# Antibody recognition of a heme-binding protein

Target, a heme-binding protein: MENPEMLVLVQKMYDAIEQLIPVYMEMHADECISHGNLAVCIIDDRGVVHGKMFGTNQARLRQSYKVAWTKASQVWLTGVKTGAYERMVFNKEVDENANGIDAPDLIGWEGGQPLTLKDGTILSVGFSGFRGTTDLEIMVKALAAAEQR

Starting antibody Fv: VH: QVQLVESGGGVVRPGRSLRLSCAASGFTFSDYDMNWVRQAPGKGLEWVAYISTSGDTQYYRDSVKGRFTISRDDSKNTLYLQMNSLRTEDTAVYYCARVPLLDSNVPSYNESLDVWGLGTTVTVSS VL: DIVMTQSPLSLSVTPGEPASISCRSSQSLVNVLSLNDLDWYLQKPGHSPQLLIYLASNRLSGVPDRFSGSGSGTEYTLKISRVEAEDVGVYYCMQSLLRPLTFGQGTKLEIK

Backbone model:
Amino acid sequence: MENPEMLVLVQKMYDAIEQLIPVYMEMHADECISHGNLAVCIIDDRGVVHGKMFGTNQARLRQSYKVAWTKASQVWLTGVKTGAYERMVFNKEVDENANGIDAPDLIGWEGGQPLTLKDGTILSVGFSGFRGTTDLEIMVKALAAAEQR
Amino acid sequence: QVQLVESGGGVVRPGRSLRLSCAASGFTFSDYDMNWVRQAPGKGLEWVAYISTSGDTQYYRDSVKGRFTISRDDSKNTLYLQMNSLRTEDTAVYYCARVPLLDSNVPSYNESLDVWGLGTTVTVSS
Amino acid sequence: DIVMTQSPLSLSVTPGEPASISCRSSQSLVNVLSLNDLDWYLQKPGHSPQLLIYLASNRLSGVPDRFSGSGSGTEYTLKISRVEAEDVGVYYCMQSLLRPLTFGQGTKLEIK
């Protein structure tokens, strides 16, 4: 069952991402890694999966979306950033087979995170194509922009 | 051109501390994840620690956790390894190593180490 | 921890002849993109290690095409089609799938 308010928010987030991409493309590392081929996956609080790809290289985008989905779905299962979950497994804070994610199949790459809306709703988000820190930052900024409108 | 140079190694007694530095040049240091790797005399390579570009994520091998701290100062293009409570088994050549930025045609989601420093020797003996 | 096992540990090769080094992992190195998180490094005598091959089969820019990597899953091979004197040193495989990053024991290549 779709939430019309959620669909509006997600569209605003996509619009914000689209505006932020050229800024990050001015950075050599992010341009070099991505060539502008990026993907986002958002799993909302009702388990609805939202996704969008940005760029023109369909083969690369298929790969970027697979990573974005893997990051978002791991966050949805674990409640923590993908990098943090790998750290928790490494430090034996959780069993490596917990949550139905078997090593070595877990993803520790930065870019998966929970994002909390102003109303307390939690989104499970994965972004792929830039450096891991950029993949996190762009989503934080996109949410902030989407909620200010 | 692209270069990493370690310093701060020396001979110390067990229980003492050393701080290693790794000076980066020829590339934008703040763009890269960094690692420390060591090699005991006549032995193979052993990963020690990792730090992300932001500095927010750090990993340590079990045998150094709680004793070693990896850090970075991007304004000085320098990576650090603070080594406390040193033990004889910490005796090694210490290398800093950079994780590459690979072209998106071959996505780089792994922890390859494309540039290595010259190494600095740490000797812990009583 | 993922254990990396190399064979042979020592290799003596006549110049111009091929060489082959094997690396075996205690578990699959295949990541979520179906890529093999396996690197090969060369440490020449008196030098720091240098990356040769990443993701099992990709040569780093500047590495001669006589070096090639292959394999998948738990078994990987580095081949040198015609060994040259500058190829002397210790070869290491390394897995980059899970931390701690782990290396093989090394394979010493010598010219005979």
């Amino acid at each position: 069952m779709e939430n019309p308010e959620m669909l509006v928010l997600v569209q605003k987030m996509y619009d914000a991402i689209e505006q932020l991409i050229p800024v990050y493309m001015e950075m050599h590392a992010d341009e070099c890694i991505s060539h502008g081929n990026l993907a986002v996956c958002i799993i909302d609080d009702r388990g609805v999966v939202h996704g969008k790809m940005f760029g023109t290289n369909q083969a690369r985008l298929r790969q970027s979306y697979k990573v974005a989905w893997t990051k978002a779905s791991q966050v949805w299962l674990t409640g923590v950033k993908t990098g943090a979950y790998e750290r928790m497994v490494f430090n034996k804070e959780v069993d490596e087979n917990a949550n139905g994610i078997d090593a070595p199949d877990l993803i520790g790459w930065e870019g998966g995170q929970p994002l909390t809306l102003k109303d307390g709703t939690i989104l499970s988000v994965g972004f792929s194509g830039f450096r891991g820190t950029t993949d996190l930052e762009i989503m934080v900024k996109a949410l902030a922009a989407a909620e200010q409108r | 051109q692209v270069q990493l140079v370690e310093s701060g190694g020396g001979v110390v007694r067990p229980g003492r501390s050393l701080r290693l530095s790794c000076a980066a040049s020829g590339f934008t240091f703040s763009d890269y994840d960094m690692n420390w790797v060591r090699q005991a005399p006549g032995k193979g390579l052993e990963w020690v620690a990792y730090i992300s570009t932001s500095g927010d994520t750090q990993y340590y091998r079990d045998s150094v956790k709680g004793r070693f701290t990896i850090s970075r100062d991007d304004s000085k293009n320098t990576l650090y390894l603070q080594m406390n409570s040193l033990r004889t088994e910490d005796t090694a050549v210490y290398y800093c190593a950079r994780v590459p930025l690979l072209d998106s045609n071959v996505p780089s989601y792994n922890e390859s180490l494309d540039v290595w420093g010259l190494g600095t020797t740490v000797t812990v003996s009583s | 921890d993922i254990v990396m096992t190399q064979s042979p540990l020592s290799l003596s090769v006549t110049p111009g002849e091929p060489a082959s080094i094997s690396c075996r992992s205690s578990q699959s190195l295949v990541n979520v993109l179906s890529l093999n998180d396996l690197d090969w490094y060369l440490q020449k005598p008196g030098h720091s290690p240098q990356l040769l091959i990443y993701l099992a089969s990709n040569r780093l820019s500047g590495v001669p095409d006589r070096f090639s990597g292959s394999g998948s899953g738990t078994e990987y091979t580095l081949k040198i089609s015609r060994v040259e004197a500058e190829d002397v040193g210790v070869y290491y495989c390394m897995q980059s799938l899970l931390r701690p990053l782990t290396f093989g024991q090394g394979t010493k290549l010598e010219i005979k």

The site spans several helices and loops. Target Phe90 is surrounded by heavy-chain Trp47 and Tyr59 and light-chain Arg99 and Pro100. Light-chain CDR1 covers target Gln63, Lys66, Val67, Thr70 and Trp109, while heavy-chain loops reach target Ala29, Ile33, Arg60, Trp109 and Arg131.

Numbering is sequential along each chain, and residues without a chain label belong to the target. All structures and binding changes are computed, reflecting how a prediction model rates each interface. Each variant is built on and compared with the template, the best design so far.

## 1. Heavy-chain T53Y / light-chain L97F

Predicted binding is much stronger, and this variant becomes the template. Heavy-chain Thr53 only grazes Thr133, whereas the longer tyrosine rests against Arg131 and hydrogen-bonds to both the backbone and side chain of Thr133. At light-chain position 97, phenylalanine shifts the packing from Pro104 to Ala103. The tyrosine's contacts offer the likelier explanation, but neither mutation is tested alone.

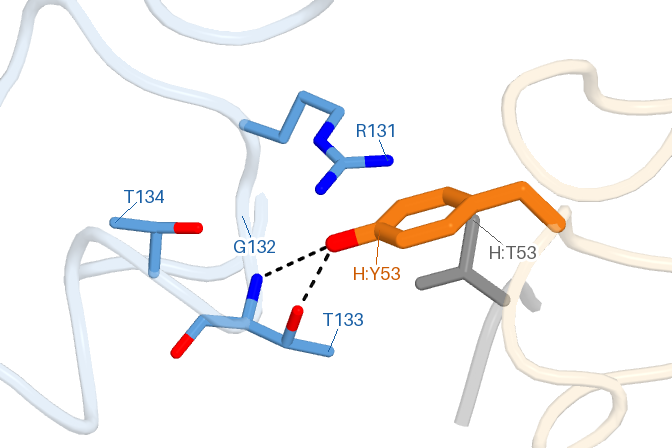
Heavy-chain T53Y near Arg131 and Thr133, with the old side chain gray, the new one orange and target residues blue. Throughout, dashed lines are the polar contacts of just the one model drawn; the text goes by what most predictions agree on, which may be fewer bonds.

## 2. Heavy-chain Y53M / light-chain L98D

This pair ranks lower. Methionine still lies against Arg131, but it has no hydroxyl and makes neither hydrogen bond to Thr133. Light-chain Asp98 gives up the leucine's marginal contact with Glu96. Both the lost hydrogen bonds and repulsion between the two acids may contribute.

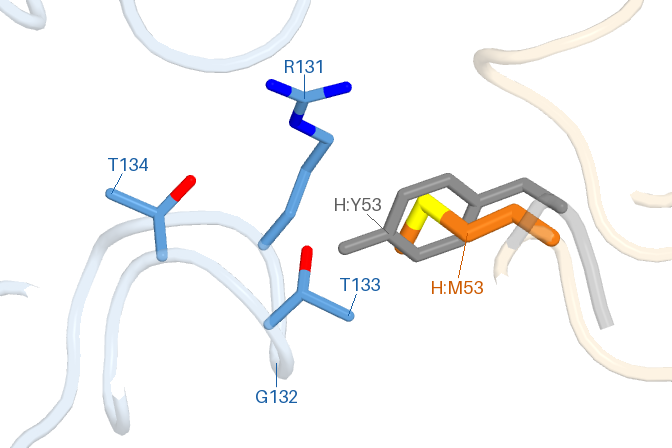
Heavy-chain Y53M beside Arg131 and Thr133.

## 3. Heavy-chain S104P / light-chain V30I

Predicted binding is essentially unchanged, so the template stays. Proline preserves the serine's packing against His35 but not its backbone hydrogen bond to Arg60, suggesting that this bond is dispensable. Light-chain Ile30, like the valine before it, merely brushes Pro104.

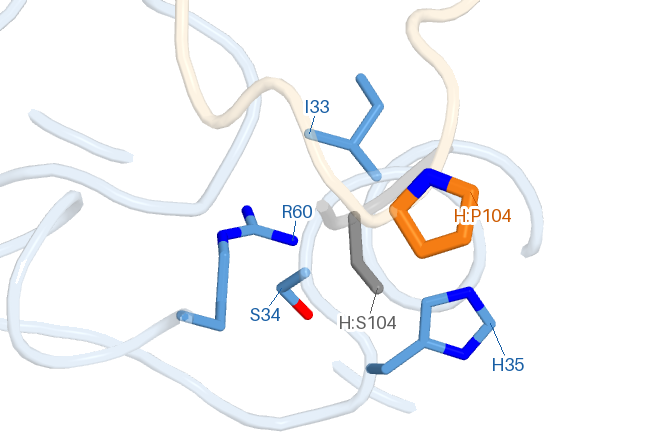
Heavy-chain S104P with His35 and Arg60.

## 4. Heavy-chain S104D/Y109F / light-chain L33F

Together these mutations weaken predicted binding. Heavy-chain Asp104 loses the His35 packing and the Arg60 hydrogen bond, and heavy-chain Pro107 also leaves Arg60. Heavy-chain Phe109 stays against target Trp109. Light-chain Phe33 reaches Lys66 and Trp109 in addition to the leucine's partner, Val67. Its broader contact does not bring a net gain, and the cost cannot be assigned to any one mutation.

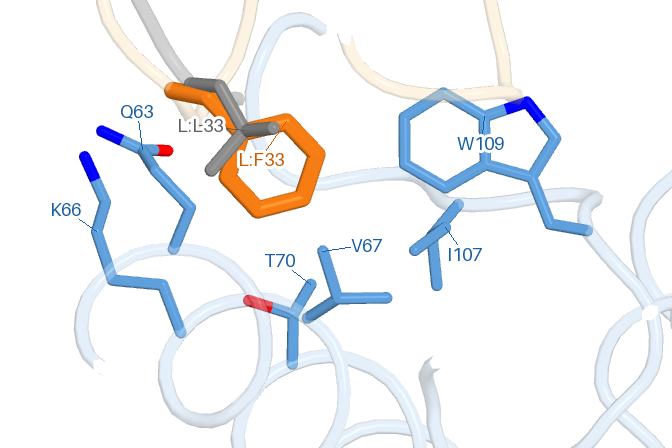
Light-chain L33F among Lys66, Val67 and Trp109.

## 5. Light-chain V32Y

The variant ranks below the template. Valine sits against Thr70 while its backbone hydrogen-bonds to Lys66. Tyrosine loses both interactions and instead meets Val67, Pro104 and Ile107. The ring is probably too bulky to let this part of the loop keep its seat on the helix.

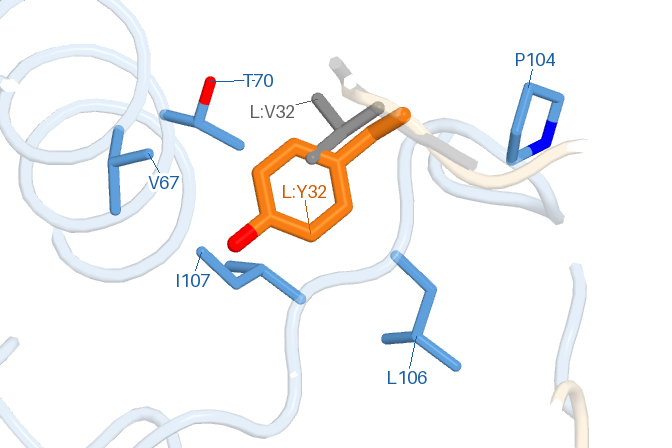
Light-chain V32Y with Val67, Thr70, Pro104 and Ile107.

## 6. Light-chain L98R

Predicted binding improves, and the mutation is carried forward. Where leucine only skims Glu96, arginine lies along Leu106 and hydrogen-bonds to its backbone. Light-chain Leu33 also regains contact with Trp109. A long side chain tipped with hydrogen-bond donors plausibly suits this target loop, whose backbone offers carbonyl acceptors.

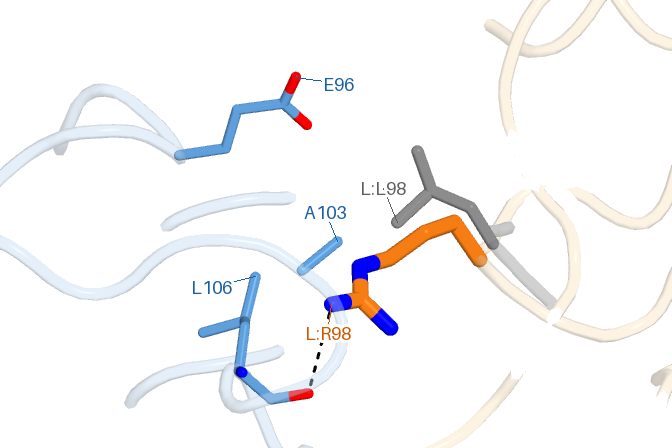
Light-chain L98R near Glu96, Ala103 and Leu106.

## 7. Light-chain R98Y/R99K

Replacing both arginines reduces predicted binding. Tyrosine still touches Leu106 but lacks the hydrogen bond to its backbone, and lysine stays against Phe90 without the salt bridge to Glu86. A hydrogen bond gained between heavy-chain Tyr59 and Glu86 does not make up the difference. Because the packing survives, the lost polar contacts are the likely cause.

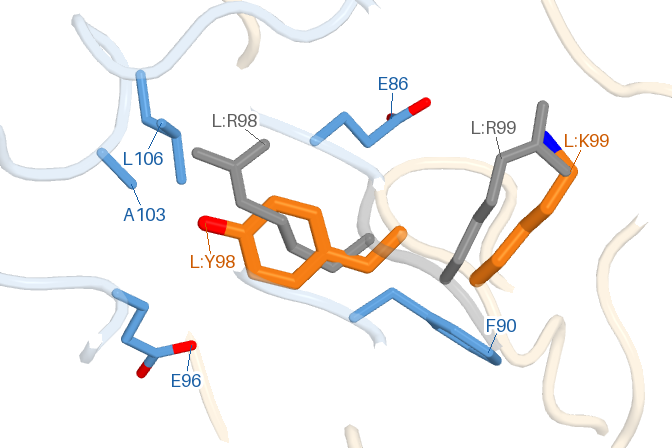
Light-chain R98Y/R99K with Glu86, Phe90 and Leu106.

## 8. Heavy-chain S104D

This variant ranks level with the template and is not kept. In the template, the serine touches Ile33 and hydrogen-bonds to Arg60 through its backbone, while aspartate makes no lasting contact. Those interactions apparently add little, which hints that the decline in variant 4 involves its other mutations.

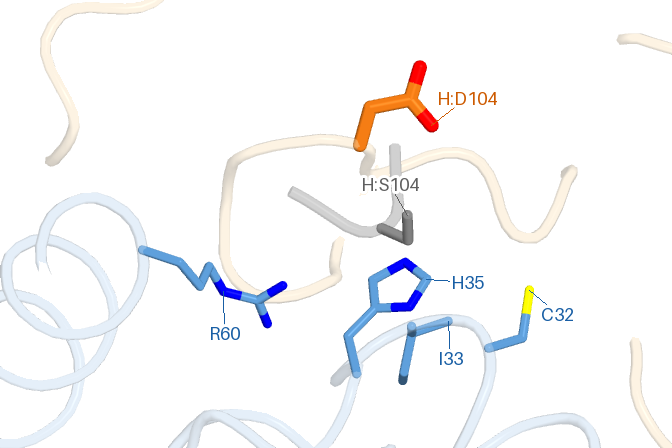
Heavy-chain S104D near Ile33 and Arg60.

## 9. Heavy-chain L102R

There is no appreciable change in predicted binding, and the template stands. Leucine has no consistent partner here, whereas arginine meets Ile33 and hydrogen-bonds to the Phe130 backbone. Heavy-chain Ser104 adds contacts with Ile33 and Arg60, but heavy-chain Pro107 leaves Arg60 and light-chain Asn31 leaves Trp109. Gains and losses may cancel.

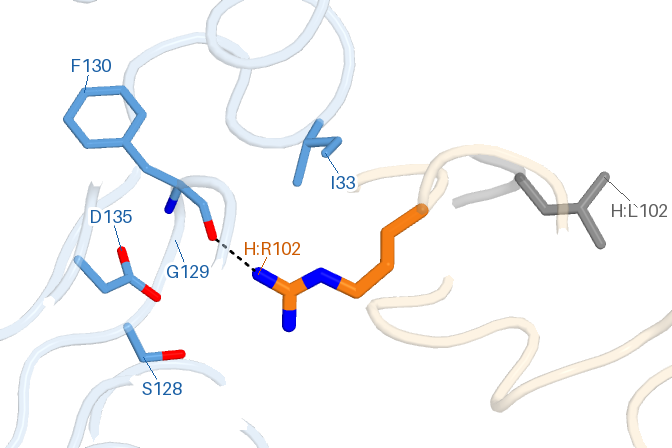
Heavy-chain L102R near Ile33 and Phe130, with the old binder superimposed on the new pose.

## 10. Light-chain R98L/P100L

The pair ranks about the same and is set aside. Restoring light-chain Leu98 removes the Leu106 contacts, and light-chain Leu100 scarcely reaches Phe90, against which proline packs. Heavy-chain Tyr59 gains a hydrogen bond to Glu86. Variant 6 would suggest a decline, and the contacts do not clearly explain its absence.

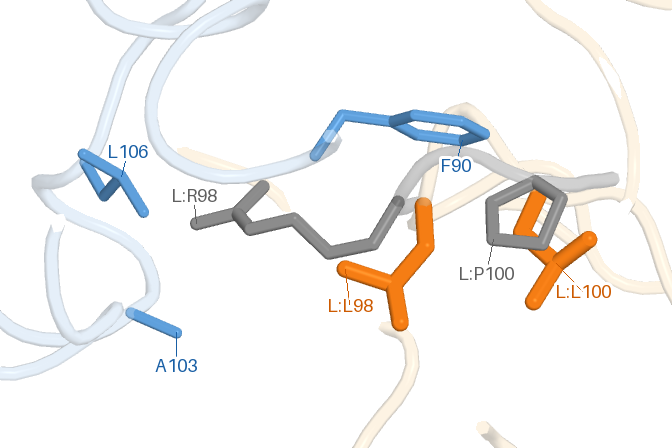
Light-chain R98L/P100L with Phe90, Ala103 and Leu106.

## 11. Light-chain N31R/R98M

Predicted binding is much weaker. Methionine loses the arginine's hold on Leu106 and only grazes Glu96. Light-chain Arg31 takes over the hydrogen bonding to the Leu106 backbone and keeps the asparagine's contact with Trp109. Next to it, however, light-chain Val32 loses its bond to Lys66 and light-chain Leu33 leaves Trp109. Disturbance of this loop may compound the loss of light-chain Arg98, though the two effects are not separated.

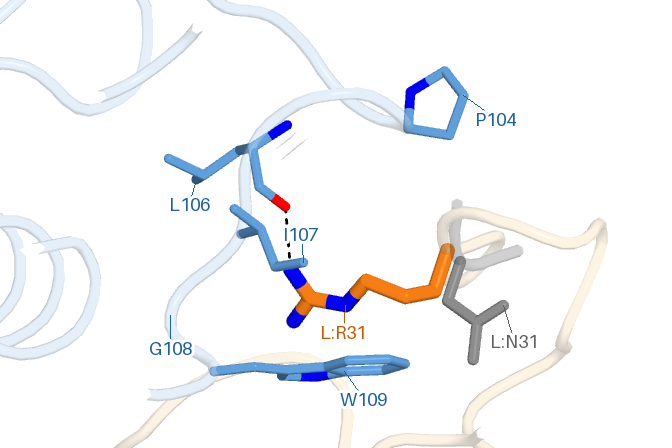
Light-chain N31R beside Leu106 and Trp109.

## 12. Heavy-chain S104F/Y109Q / light-chain V32T

These mutations leave predicted binding about where it is, and none is adopted. Heavy-chain Phe104 drops the serine's contacts with Ile33 and Arg60, while glutamine replaces tyrosine against target Trp109. Light-chain Thr32 loses Thr70 but retains Trp109 and the backbone hydrogen bond to Lys66, probably because threonine is so close to valine in shape.

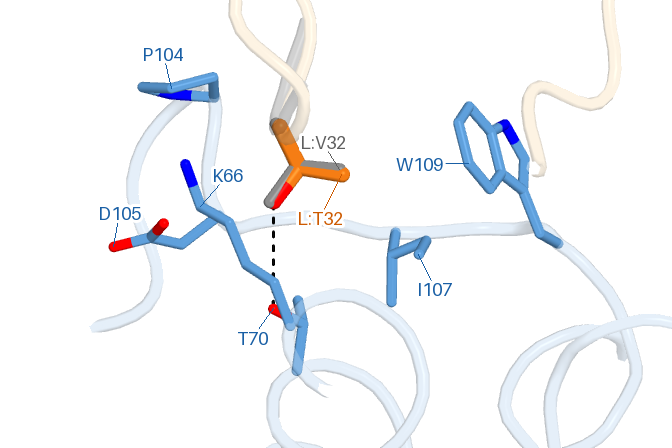
Light-chain V32T with Lys66, Thr70 and Trp109.

## 13. Heavy-chain Y109D

The ranking is effectively unchanged, so the template keeps its tyrosine. Aspartate, though smaller and charged, contacts target Trp109 as the tyrosine does. An aromatic ring appears unnecessary at this position.

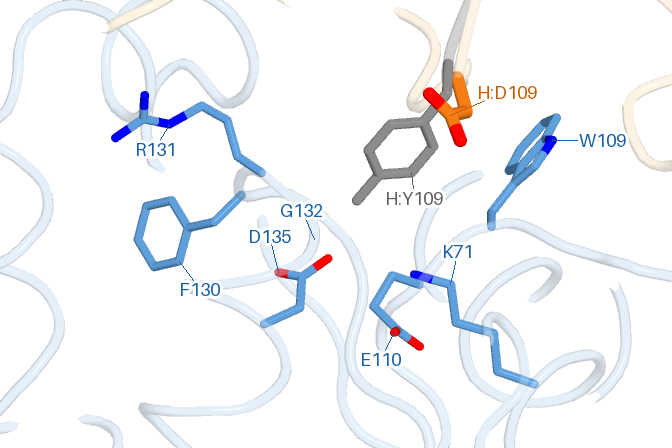
Heavy-chain Y109D near target Trp109, Glu110 and Gly132.

## 14. Heavy-chain D103L/S104F / light-chain V32L

This variant ranks higher and becomes the template. Light-chain Leu32 keeps the Lys66 hydrogen bond and the Thr70 contact and adds packing against Lys66 and Val67, although its loop lets go of Trp109. Heavy-chain position 103 has no stable partner before or after, and heavy-chain Phe104 gives up the serine's contacts.

Their neighbors gain, however: heavy-chain Leu101 meets Cys32, heavy-chain Asn105 hydrogen-bonds to Arg60, and heavy-chain Pro107 reaches Val67. The benefit may come from leucine's fit against the helix, a reshaped heavy-chain CDR3, or both.

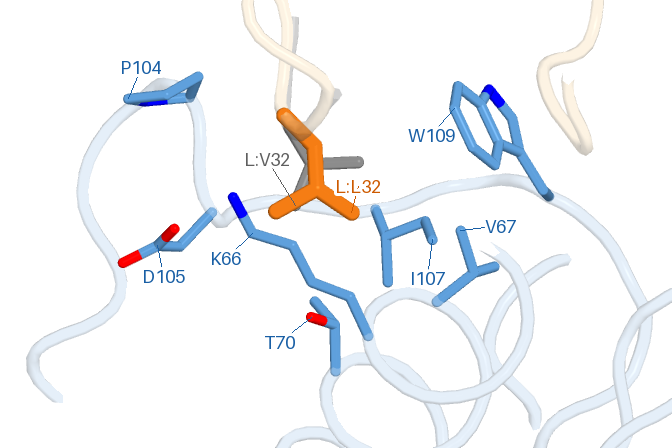
Light-chain V32L with Lys66, Val67, Thr70 and Trp109.

## 15. Light-chain V30T/L33W

Predicted binding is reduced. Threonine, like valine, hardly reaches Pro104, and tryptophan finds only the leucine's partners, Gln63 and Val67. Light-chain Leu32 trades its packing against Lys66 for Pro104 and Asp105. Heavy-chain Leu101 loses Cys32 and heavy-chain Asn105 loses its Arg60 bond, while heavy-chain Asp62 gains a salt bridge to Lys92. The large indole may shift the surrounding interface, but it is not tested alone.

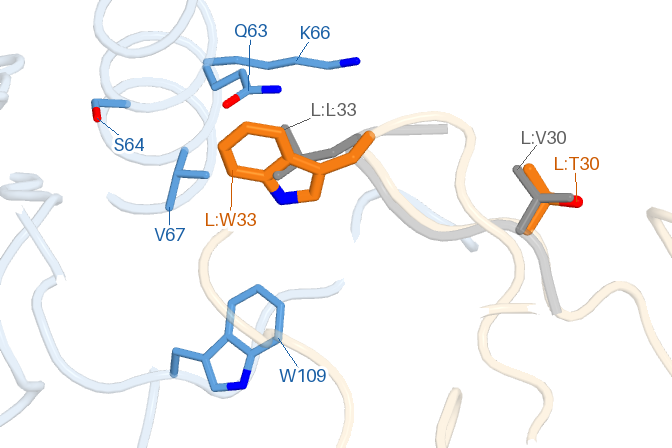
Light-chain V30T/L33W with Gln63, Lys66, Val67 and Trp109.

## The resulting design

Variant 14 is the best overall, with predicted binding much stronger than at the start and a confidently modelled interface. It carries heavy-chain T53Y/D103L/S104F and light-chain V32L/L97F/L98R.

Final sequence: VH: QVQLVESGGGVVRPGRSLRLSCAASGFTFSDYDMNWVRQAPGKGLEWVAYISYSGDTQYYRDSVKGRFTISRDDSKNTLYLQMNSLRTEDTAVYYCARVPLLLFNVPSYNESLDVWGLGTTVTVSS VL: DIVMTQSPLSLSVTPGEPASISCRSSQSLVNLLSLNDLDWYLQKPGHSPQLLIYLASNRLSGVPDRFSGSGSGTEYTLKISRVEAEDVGVYYCMQSFRRPLTFGQGTKLEIK

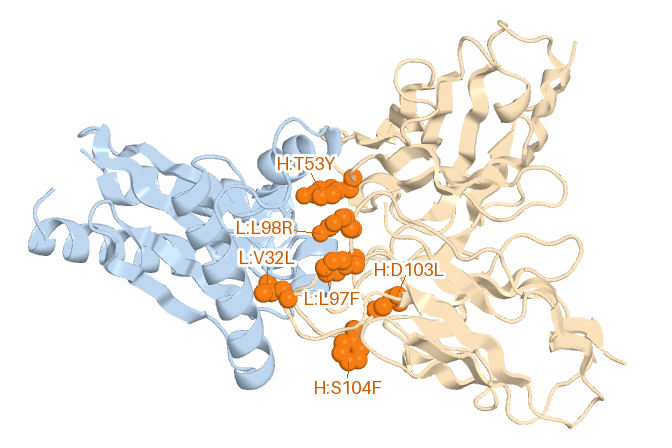
The final complex, with the target pale blue, the binder pale orange and side chains that differ from the start as orange spheres.

## What the target asks of a binder

The predictions favor packing combined with well-placed polar contacts. At heavy-chain position 53 this means a tyrosine that spans Arg131 and Thr133. Around Phe90 it means aromatic heavy-chain Trp47 and Tyr59, neither varied here, along with light-chain Arg99 paired with Glu86. Arginine is also favored at light-chain position 98, although its Leu106 contact does not persist in the final model and one double mutant does equally well without it.

Along the helix from Gln63 to Thr70, the predictions favor medium-sized aliphatic residues at light-chain positions 32 and 33, with the backbone hydrogen bond to Lys66 intact. Heavy-chain positions 104 and 109 tolerate varied side chains. An aromatic ring at light-chain position 32 is best avoided. Evidence from combined mutations also argues against large rings at light-chain position 33, arginine at light-chain position 31, and replacements that preserve packing while sacrificing the polar contacts to Thr133 or Glu86.